# Fitting a minibinder to a helix-turn-helix regulator

The target, an HTH-type transcriptional regulator from Bacteroidota, offers a largely helical surface where aromatic and aliphatic side chains lie among glutamates, lysines and arginine. The chemical problem is to cover the oily parts while leaving the charged groups a partner or access to water. All structures and binding effects here are computed, and none is measured.

Target sequence: MKLVEAKAAFIQTWARLGTEWGISRSMAQVHALLLVSDKALSTEDVMQELQISRGNANMNLRELVTWNLLYRELVPGERREFFRAEKDIWEVAKRIARERKRRELEPLLRELDVLKQVDDPAEPGAQSFVHTVQDIRGFVAKADKGLERMLQADENWFFGTILKLLK

Starting binder, 88 residues: MSEEEEEEEIEEIRTEIILLLIKAFHNFFEILQILVKIVKSKSNGGDDIEELLKRFISKMKGFMSDLKEVKRAAKELNELEEEEEEEE

Predicted complex (target, then binder):
Amino acid sequence: MKLVEAKAAFIQTWARLGTEWGISRSMAQVHALLLVSDKALSTEDVMQELQISRGNANMNLRELVTWNLLYRELVPGERREFFRAEKDIWEVAKRIARERKRRELEPLLRELDVLKQVDDPAEPGAQSFVHTVQDIRGFVAKADKGLERMLQADENWFFGTILKLLK
Amino acid sequence: MSEEEEEEEIEEIRTEIILLLIKAFHNFFEILQILVKIVKSKSNGGDDIEELLKRFISKMKGFMSDLKEVKRAAKELNELEEEEEEEE
Repeated sequence: MKLVEAKAAFIQTWARLGTEWGISRSMAQVHALLLVSDKALSTEDVMQELQISRGNANMNLRELVTWNLLYRELVPGERREFFRAEKDIWEVAKRIARERKRRELEPLLRELDVLKQVDDPAEPGAQSFVHTVQDIRGFVAKADKGLERMLQADENWFFGTILKLLK
Repeated sequence: MSEEEEEEEIEEIRTEIILLLIKAFHNFFEILQILVKIVKSKSNGGDDIEELLKRFISKMKGFMSDLKEVKRAAKELNELEEEEEEEE
């Protein structure tokens, strides 16, 4: 297989897997291109390589920087912005999980806090409902803290210690 | 198997585990979102609780399957690393 064909196949595969990870297909395609590139790419490079609009490229590049999956790189003598991907897959996994935690898990905790504020606590069923919401909130909060601890894990510590305990 | 081939296999299995963990986290986040939607549906007189429960069960099965795959890959990795230690 030629290198060009292998890179194209990787981009398609990564885009498909990215949706299984909760990343949009468009965002995953841009990410994959930067992952397989041996140099920093400009917005125009991304537009040309993926055959997408400037708006689409800009939106996805900005989101990927927000997720800490890309870095902005200043090239001396160039006015254009260039981008480079984080190549460490362990770091990529942790950064994806961290952003999803911030965007999705933390708002769920706030939503559960709103749901337990009933107008009439004496209404039949109200205390049982609030108790149920409080139990669910407790579970979600424990998941949030557990994930935060996992996001601080070193790769060698994880594979060398945690996974060996699964015997 | 050469030392280089064994190191490549170890890295492939580590990468597989990392990708499975990302997928497992996604399914877990979906489960939590569905759980909250179920609570909201009961609070508001829930229109589509049966569909939400079907989605919940589906995502739970996916999550459990991902964890089983992590366990399988972890055992394979441990076996390869134990073989390497014995050769030293």

Mutations are always in the binder, and lie in its first helix unless noted. Each round starts from, and is compared with, the best design so far.

## Round 1: I22→L

I22 rests against target W21, A93 and I96. Could leucine cost the binder some of its grip?

Result: No, the predicted grip tightens, and the mutation is kept. L22 meets the same residues, so contacts explain little. Leucine's greater ease in a helix may help.

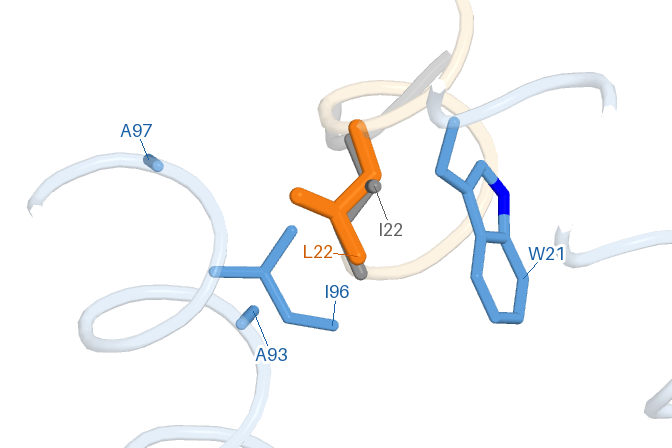
I22→L beside target W21, A93, I96 and A97, with the old side chain gray, the new one orange and target residues blue. Throughout, dashed lines are the polar contacts of just the one model drawn; only those that persist from model to model count as bonds in the text.

## Round 2: R14→M, F28→L

R14 forms a salt bridge with target E155 and leans on F159, while F28 covers target F139 and A143. Does this variant bind more tightly or more loosely?

Result: Far more loosely, by prediction. M14 touches both partners but cannot form the bridge, and L28 keeps only F139. This round cannot separate the two losses.

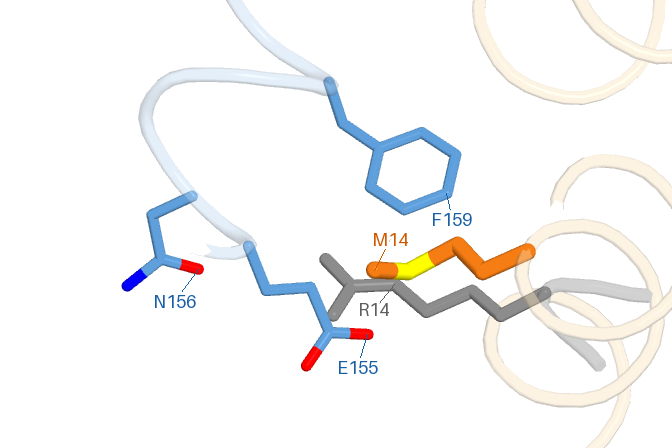
R14→M with target E155, N156 and F159.

## Round 3: T15→Q

T15 only grazes target I89. Before glutamine goes on the order sheet, does it hurt binding?

Result: Yes, predicted binding suffers. Q15 also just brushes I89, and binder I18 loses its contact there. A longer polar side chain may suit this oily spot poorly.

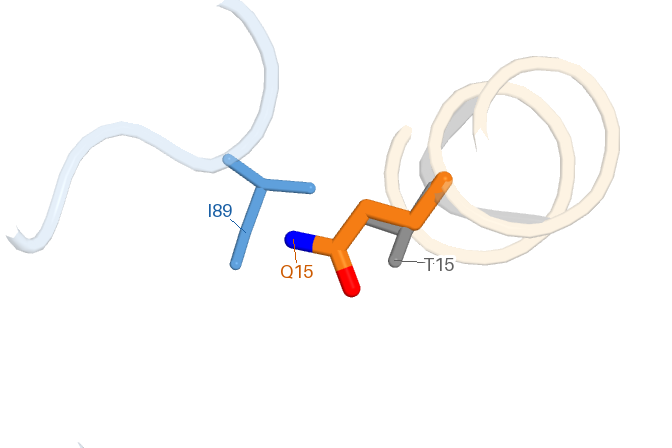
T15→Q with target I89.

## Round 4: I18→K

I18 nestles among target I89, W90 and F159. With lysine here, how does the binder compare?

Result: It is predicted to bind worse. K18 keeps those neighbors and adds a salt bridge to target E155, which probably fails to repay the cost of placing a charge among hydrophobic groups.

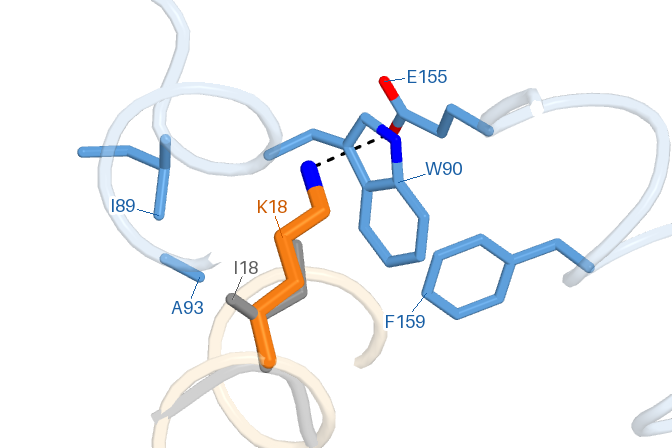
I18→K with target I89, W90, A93, E155 and F159.

## Round 5: R14→M, L22→W

R14 engages target E155 and F159, and L22 sits against target W21, A93 and I96. Could these mutations weaken the grip?

Result: Yes, the predicted grip loosens sharply, and no reliable bound arrangement emerges. Tryptophan may be too bulky here, but R14→M also appears in round 2 and could be responsible.

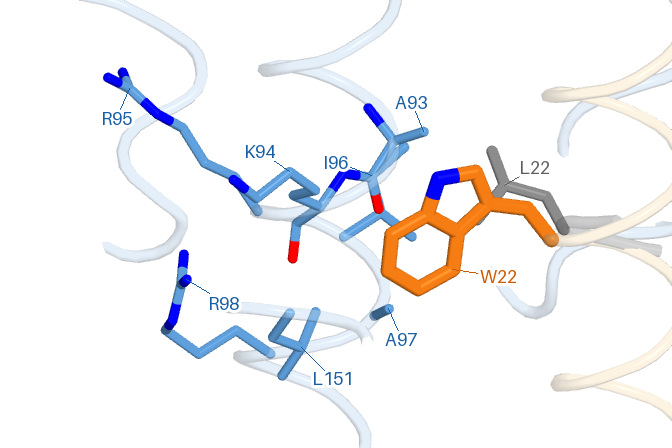
L22→W, overlaid on the earlier design's pose, near target A93, I96, A97 and L151.

## Round 6: R14→F, L21→A, F25→M

Besides R14's link to target E155, this round alters L21, which lies on target F158, and F25, which spans target A97 and L147. Is binding tighter or looser?

Result: Much looser, as modelled. F14 keeps target F159 without the bridge, A21 hardly reaches F158, and M25 trades L147 for target R100. Lost charge pairing and thinner packing may both contribute.

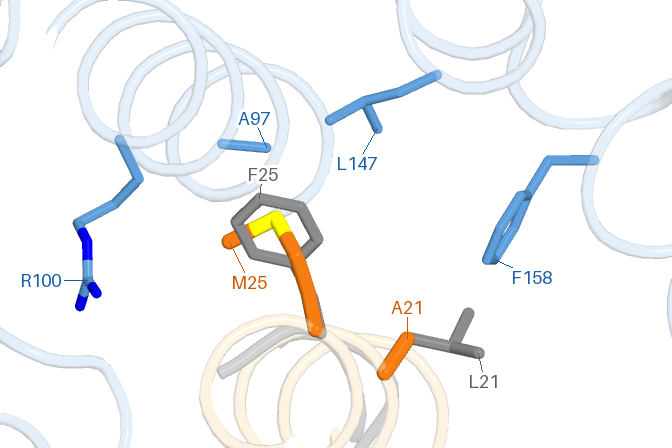
F25→M and L21→A with target A97, R100, L147 and F158.

## Round 7: K23→D, L35→F

K23 lies against target E20, and L35 against target I136. Would ordering this pair harm binding?

Result: Yes, binding is expected to suffer. D23 only skims target E20 and W21, and F35 finds no lasting partner. Repulsion between the acids and the lost I136 contact are both plausible causes.

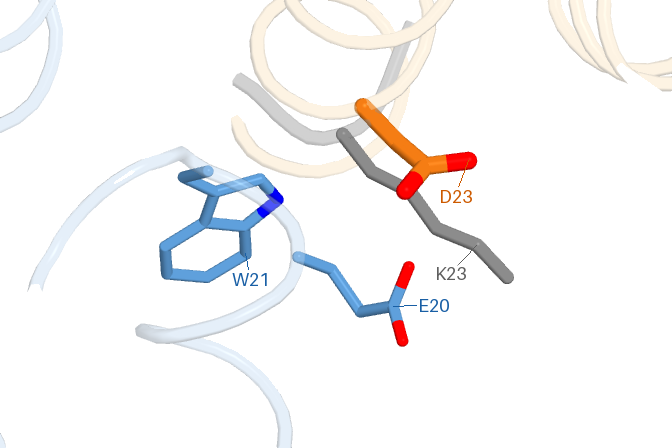
K23→D with target E20 and W21.

## Round 8: K23→R, F25→V, F28→I

K23 touches target E20, F25 touches target A97 and L147, and F28 touches target F139 and A143. How does the triple mutant compare?

Result: Predicted binding is comparable, and the variant is not kept. R23 gains a salt bridge to E20, V25 retains only L147, and I28 has no consistent contact. Binder L22 and L35 pick up A97 and F139 respectively, perhaps offsetting the losses.

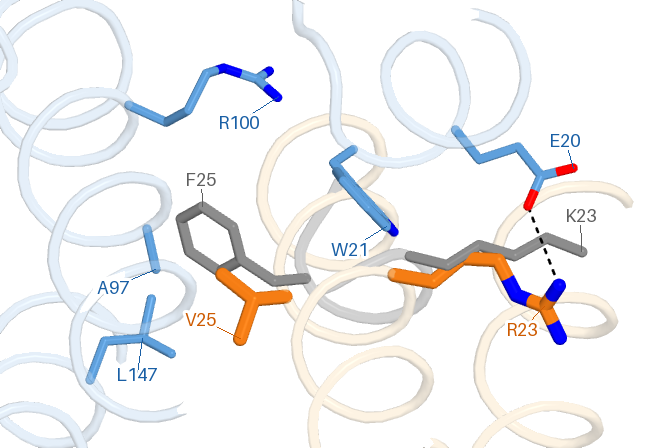
F25→V and K23→R with target E20, W21, A97, R100 and L147.

## Round 9: R14→W, L21→I

R14 pairs with target E155 beside F159, and L21 contacts target F158. Could the new side chains cost some grip?

Result: Yes, a great deal by prediction, with no dependable placement of the binder. Losing the charge at 14 again is suspect, although isoleucine's branching could also disturb the fit.

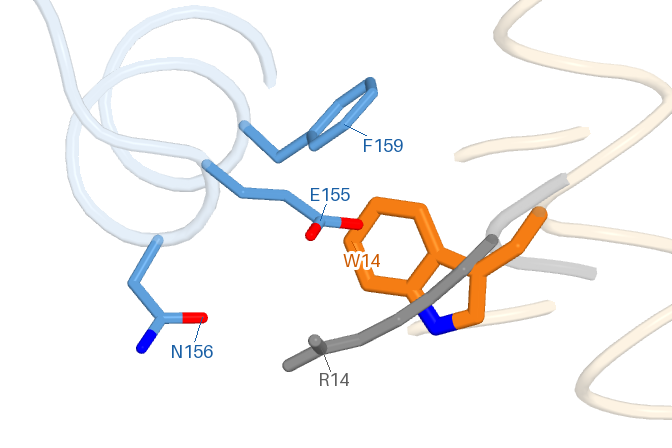
R14→W with target E155, N156 and F159.

## Round 10: F28→L

F28's ring lies over target F139 and A143. Does leucine alone make binding tighter or looser?

Result: Neither, as computed, and F28 stays. L28 merely brushes A143, so the ring appears dispensable. This points to R14→M as the main cause of round 2's loss, unless the two mutations interact.

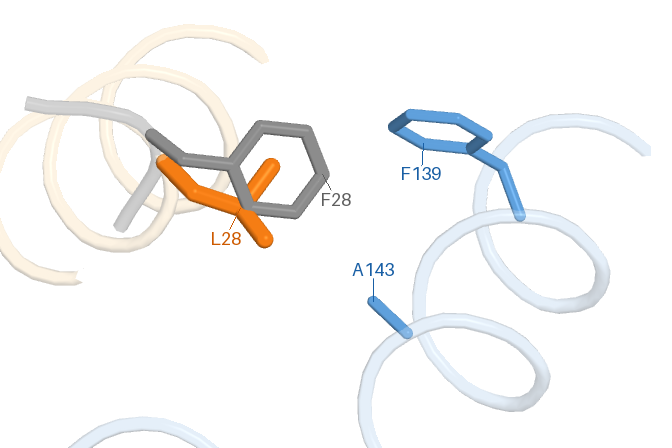
F28→L with target F139 and A143.

## Round 11: F28→I, F29→A, L77→K

F28 meets target F139 and A143, F29 meets target R100, and L77, in the second helix, meets target F159. Does this combination hurt binding?

Result: Yes, predicted binding suffers badly, and the binder has no convincing position. Since round 8 tolerates I28, the likelier causes are the gap left by A29 or the charge K77 brings toward F159.

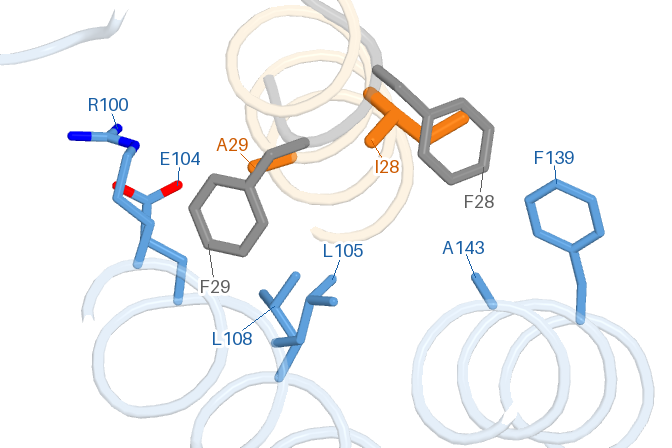
F29→A and F28→I with target R100, E104, L105, L108, F139 and A143.

## Round 12: H26→N, S43→K

H26 touches target E20, W21 and G22 and hydrogen-bonds to R100, while S43 touches target F129. Where do these mutations leave the binder?

Result: It is predicted to bind better, and both are carried forward. N26 keeps the R100 bond and adds one to E20's backbone. K43 lies along target L115 and F129 and bonds to the backbone of L115 and Q117. Either set of new hydrogen bonds could explain the gain.

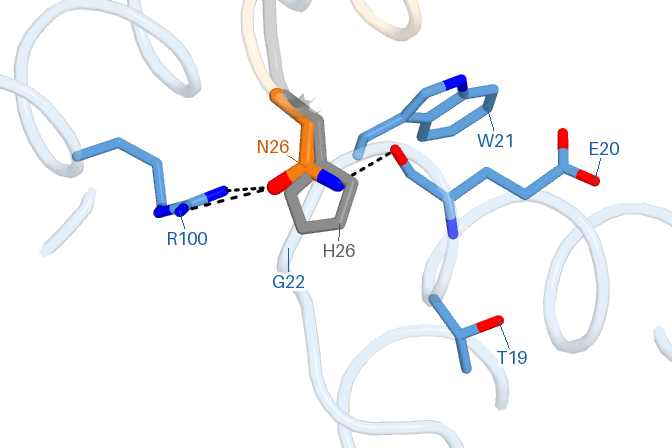
H26→N with target T19, E20, W21, G22 and R100.

## Round 13: N78→K

N78, in the second helix, grazes target K164 and K167. Could lysine loosen the grip?

Result: No, the predicted grip stays as before, so N78 remains. K78 and binder L77 gain contact with target L163 while binder I17 and A74 lose it, apparently an even trade.

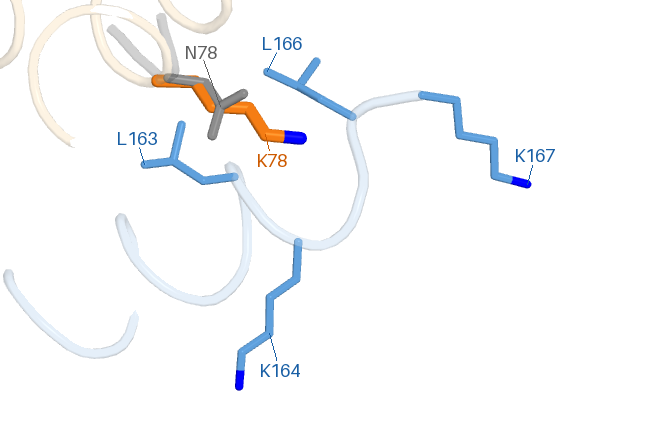
N78→K with target L163, K164, L166 and K167.

## Round 14: T15→F, L19→S, F29→I

T15 scarcely reaches target I89, L19 rests on target W14 and W21, and F29 meets target R100, E104 and L105. Does the variant bind more tightly or more loosely?

Result: More tightly, by prediction, and all three are kept. F15 fits among target W14, L17, W21 and I89, S19 hydrogen-bonds to W21, and I29 retains only R100. The ring may fill hydrophobic space that threonine and glutamine cannot, with serine making room, but no variant isolates these effects.

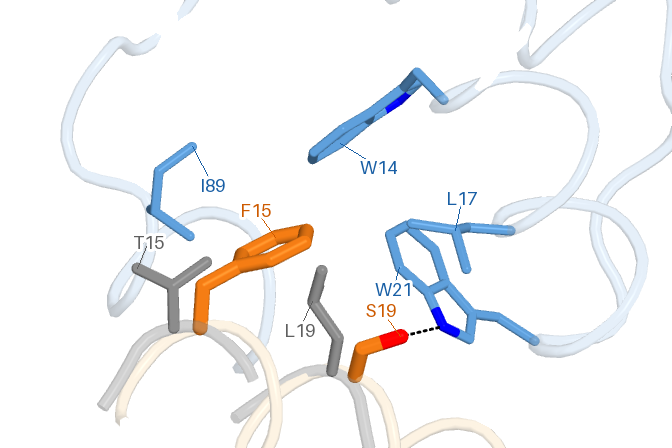
L19→S and T15→F with target W14, L17, W21 and I89.

## Round 15: N78→K

In the updated design, second-helix N78 lightly touches target L163, K164 and K167. Does lysine hurt in this setting?

Result: No, it is essentially neutral in the prediction and is not kept. K78 contacts L163 and bonds to K167's backbone, while binder A74 loses L163. Added contacts at this edge seem to matter little.

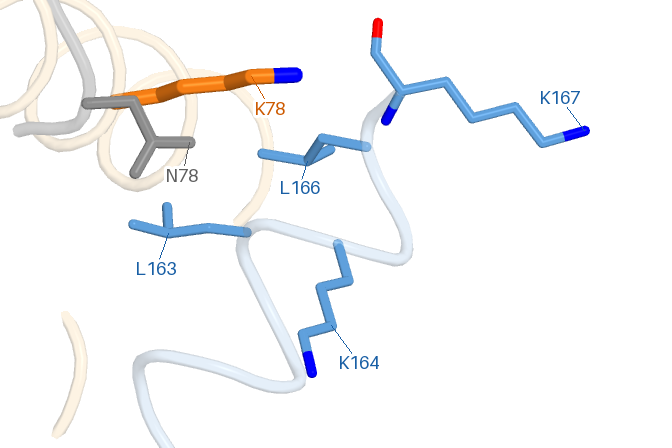
N78→K beside target L163, K164, L166 and K167.

## Round 16: R14→K

R14 still bridges to target E155 and leans on F159. How does lysine compare?

Result: Predicted binding is comparable, and R14 stays. K14 keeps F159 but shows no salt bridge. Given the losses in variants with methionine, phenylalanine or tryptophan here, positive charge may matter more than that particular bond.

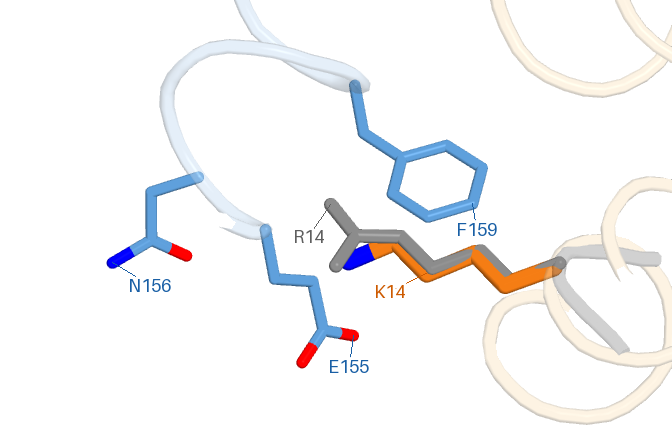
R14→K with target E155, N156 and F159.

## What this target wants

The best design overall comes from round 14 and carries T15→F, L19→S, I22→L, H26→N, F29→I and S43→K. It is predicted to bind far better than the start, with a confidently modelled interface.

Final sequence: MSEEEEEEEIEEIRFEIISLLLKAFNNFIEILQILVKIVKSKKNGGDDIEELLKRFISKMKGFMSDLKEVKRAAKELNELEEEEEEEE

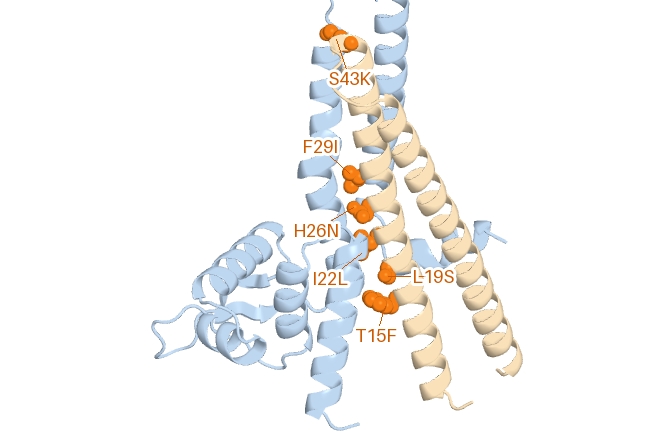
The final complex, with the target pale blue, the binder pale orange and side chains that differ from the start as orange spheres.

The predictions favor a hydrophobic stripe along the binder's first helix: F15 and L22 around target W21, I18 against target W90 and F159, and L21 on target F158. Binder L32, L35, V36 and V39 extend the stripe, though none is tested alone. Binder positions 28 and 78 are tolerant, and 25 and 29 accept smaller branched hydrophobic residues in the combinations tried.

Around the stripe, the predictions favor arginine or lysine at binder position 14, near target E155, and at 23, near target E20. They also favor designs with hydrogen-bonding S19, N26 and K43, although these arrive alongside other mutations.

They disfavor lysine at 18, glutamine at 15 and hydrophobic replacements at 14. Tryptophan at 22, aspartate at 23, phenylalanine at 35, alanine at 21 or 29 and lysine at 77 also warrant caution, but each is seen only in a combination that fares worse.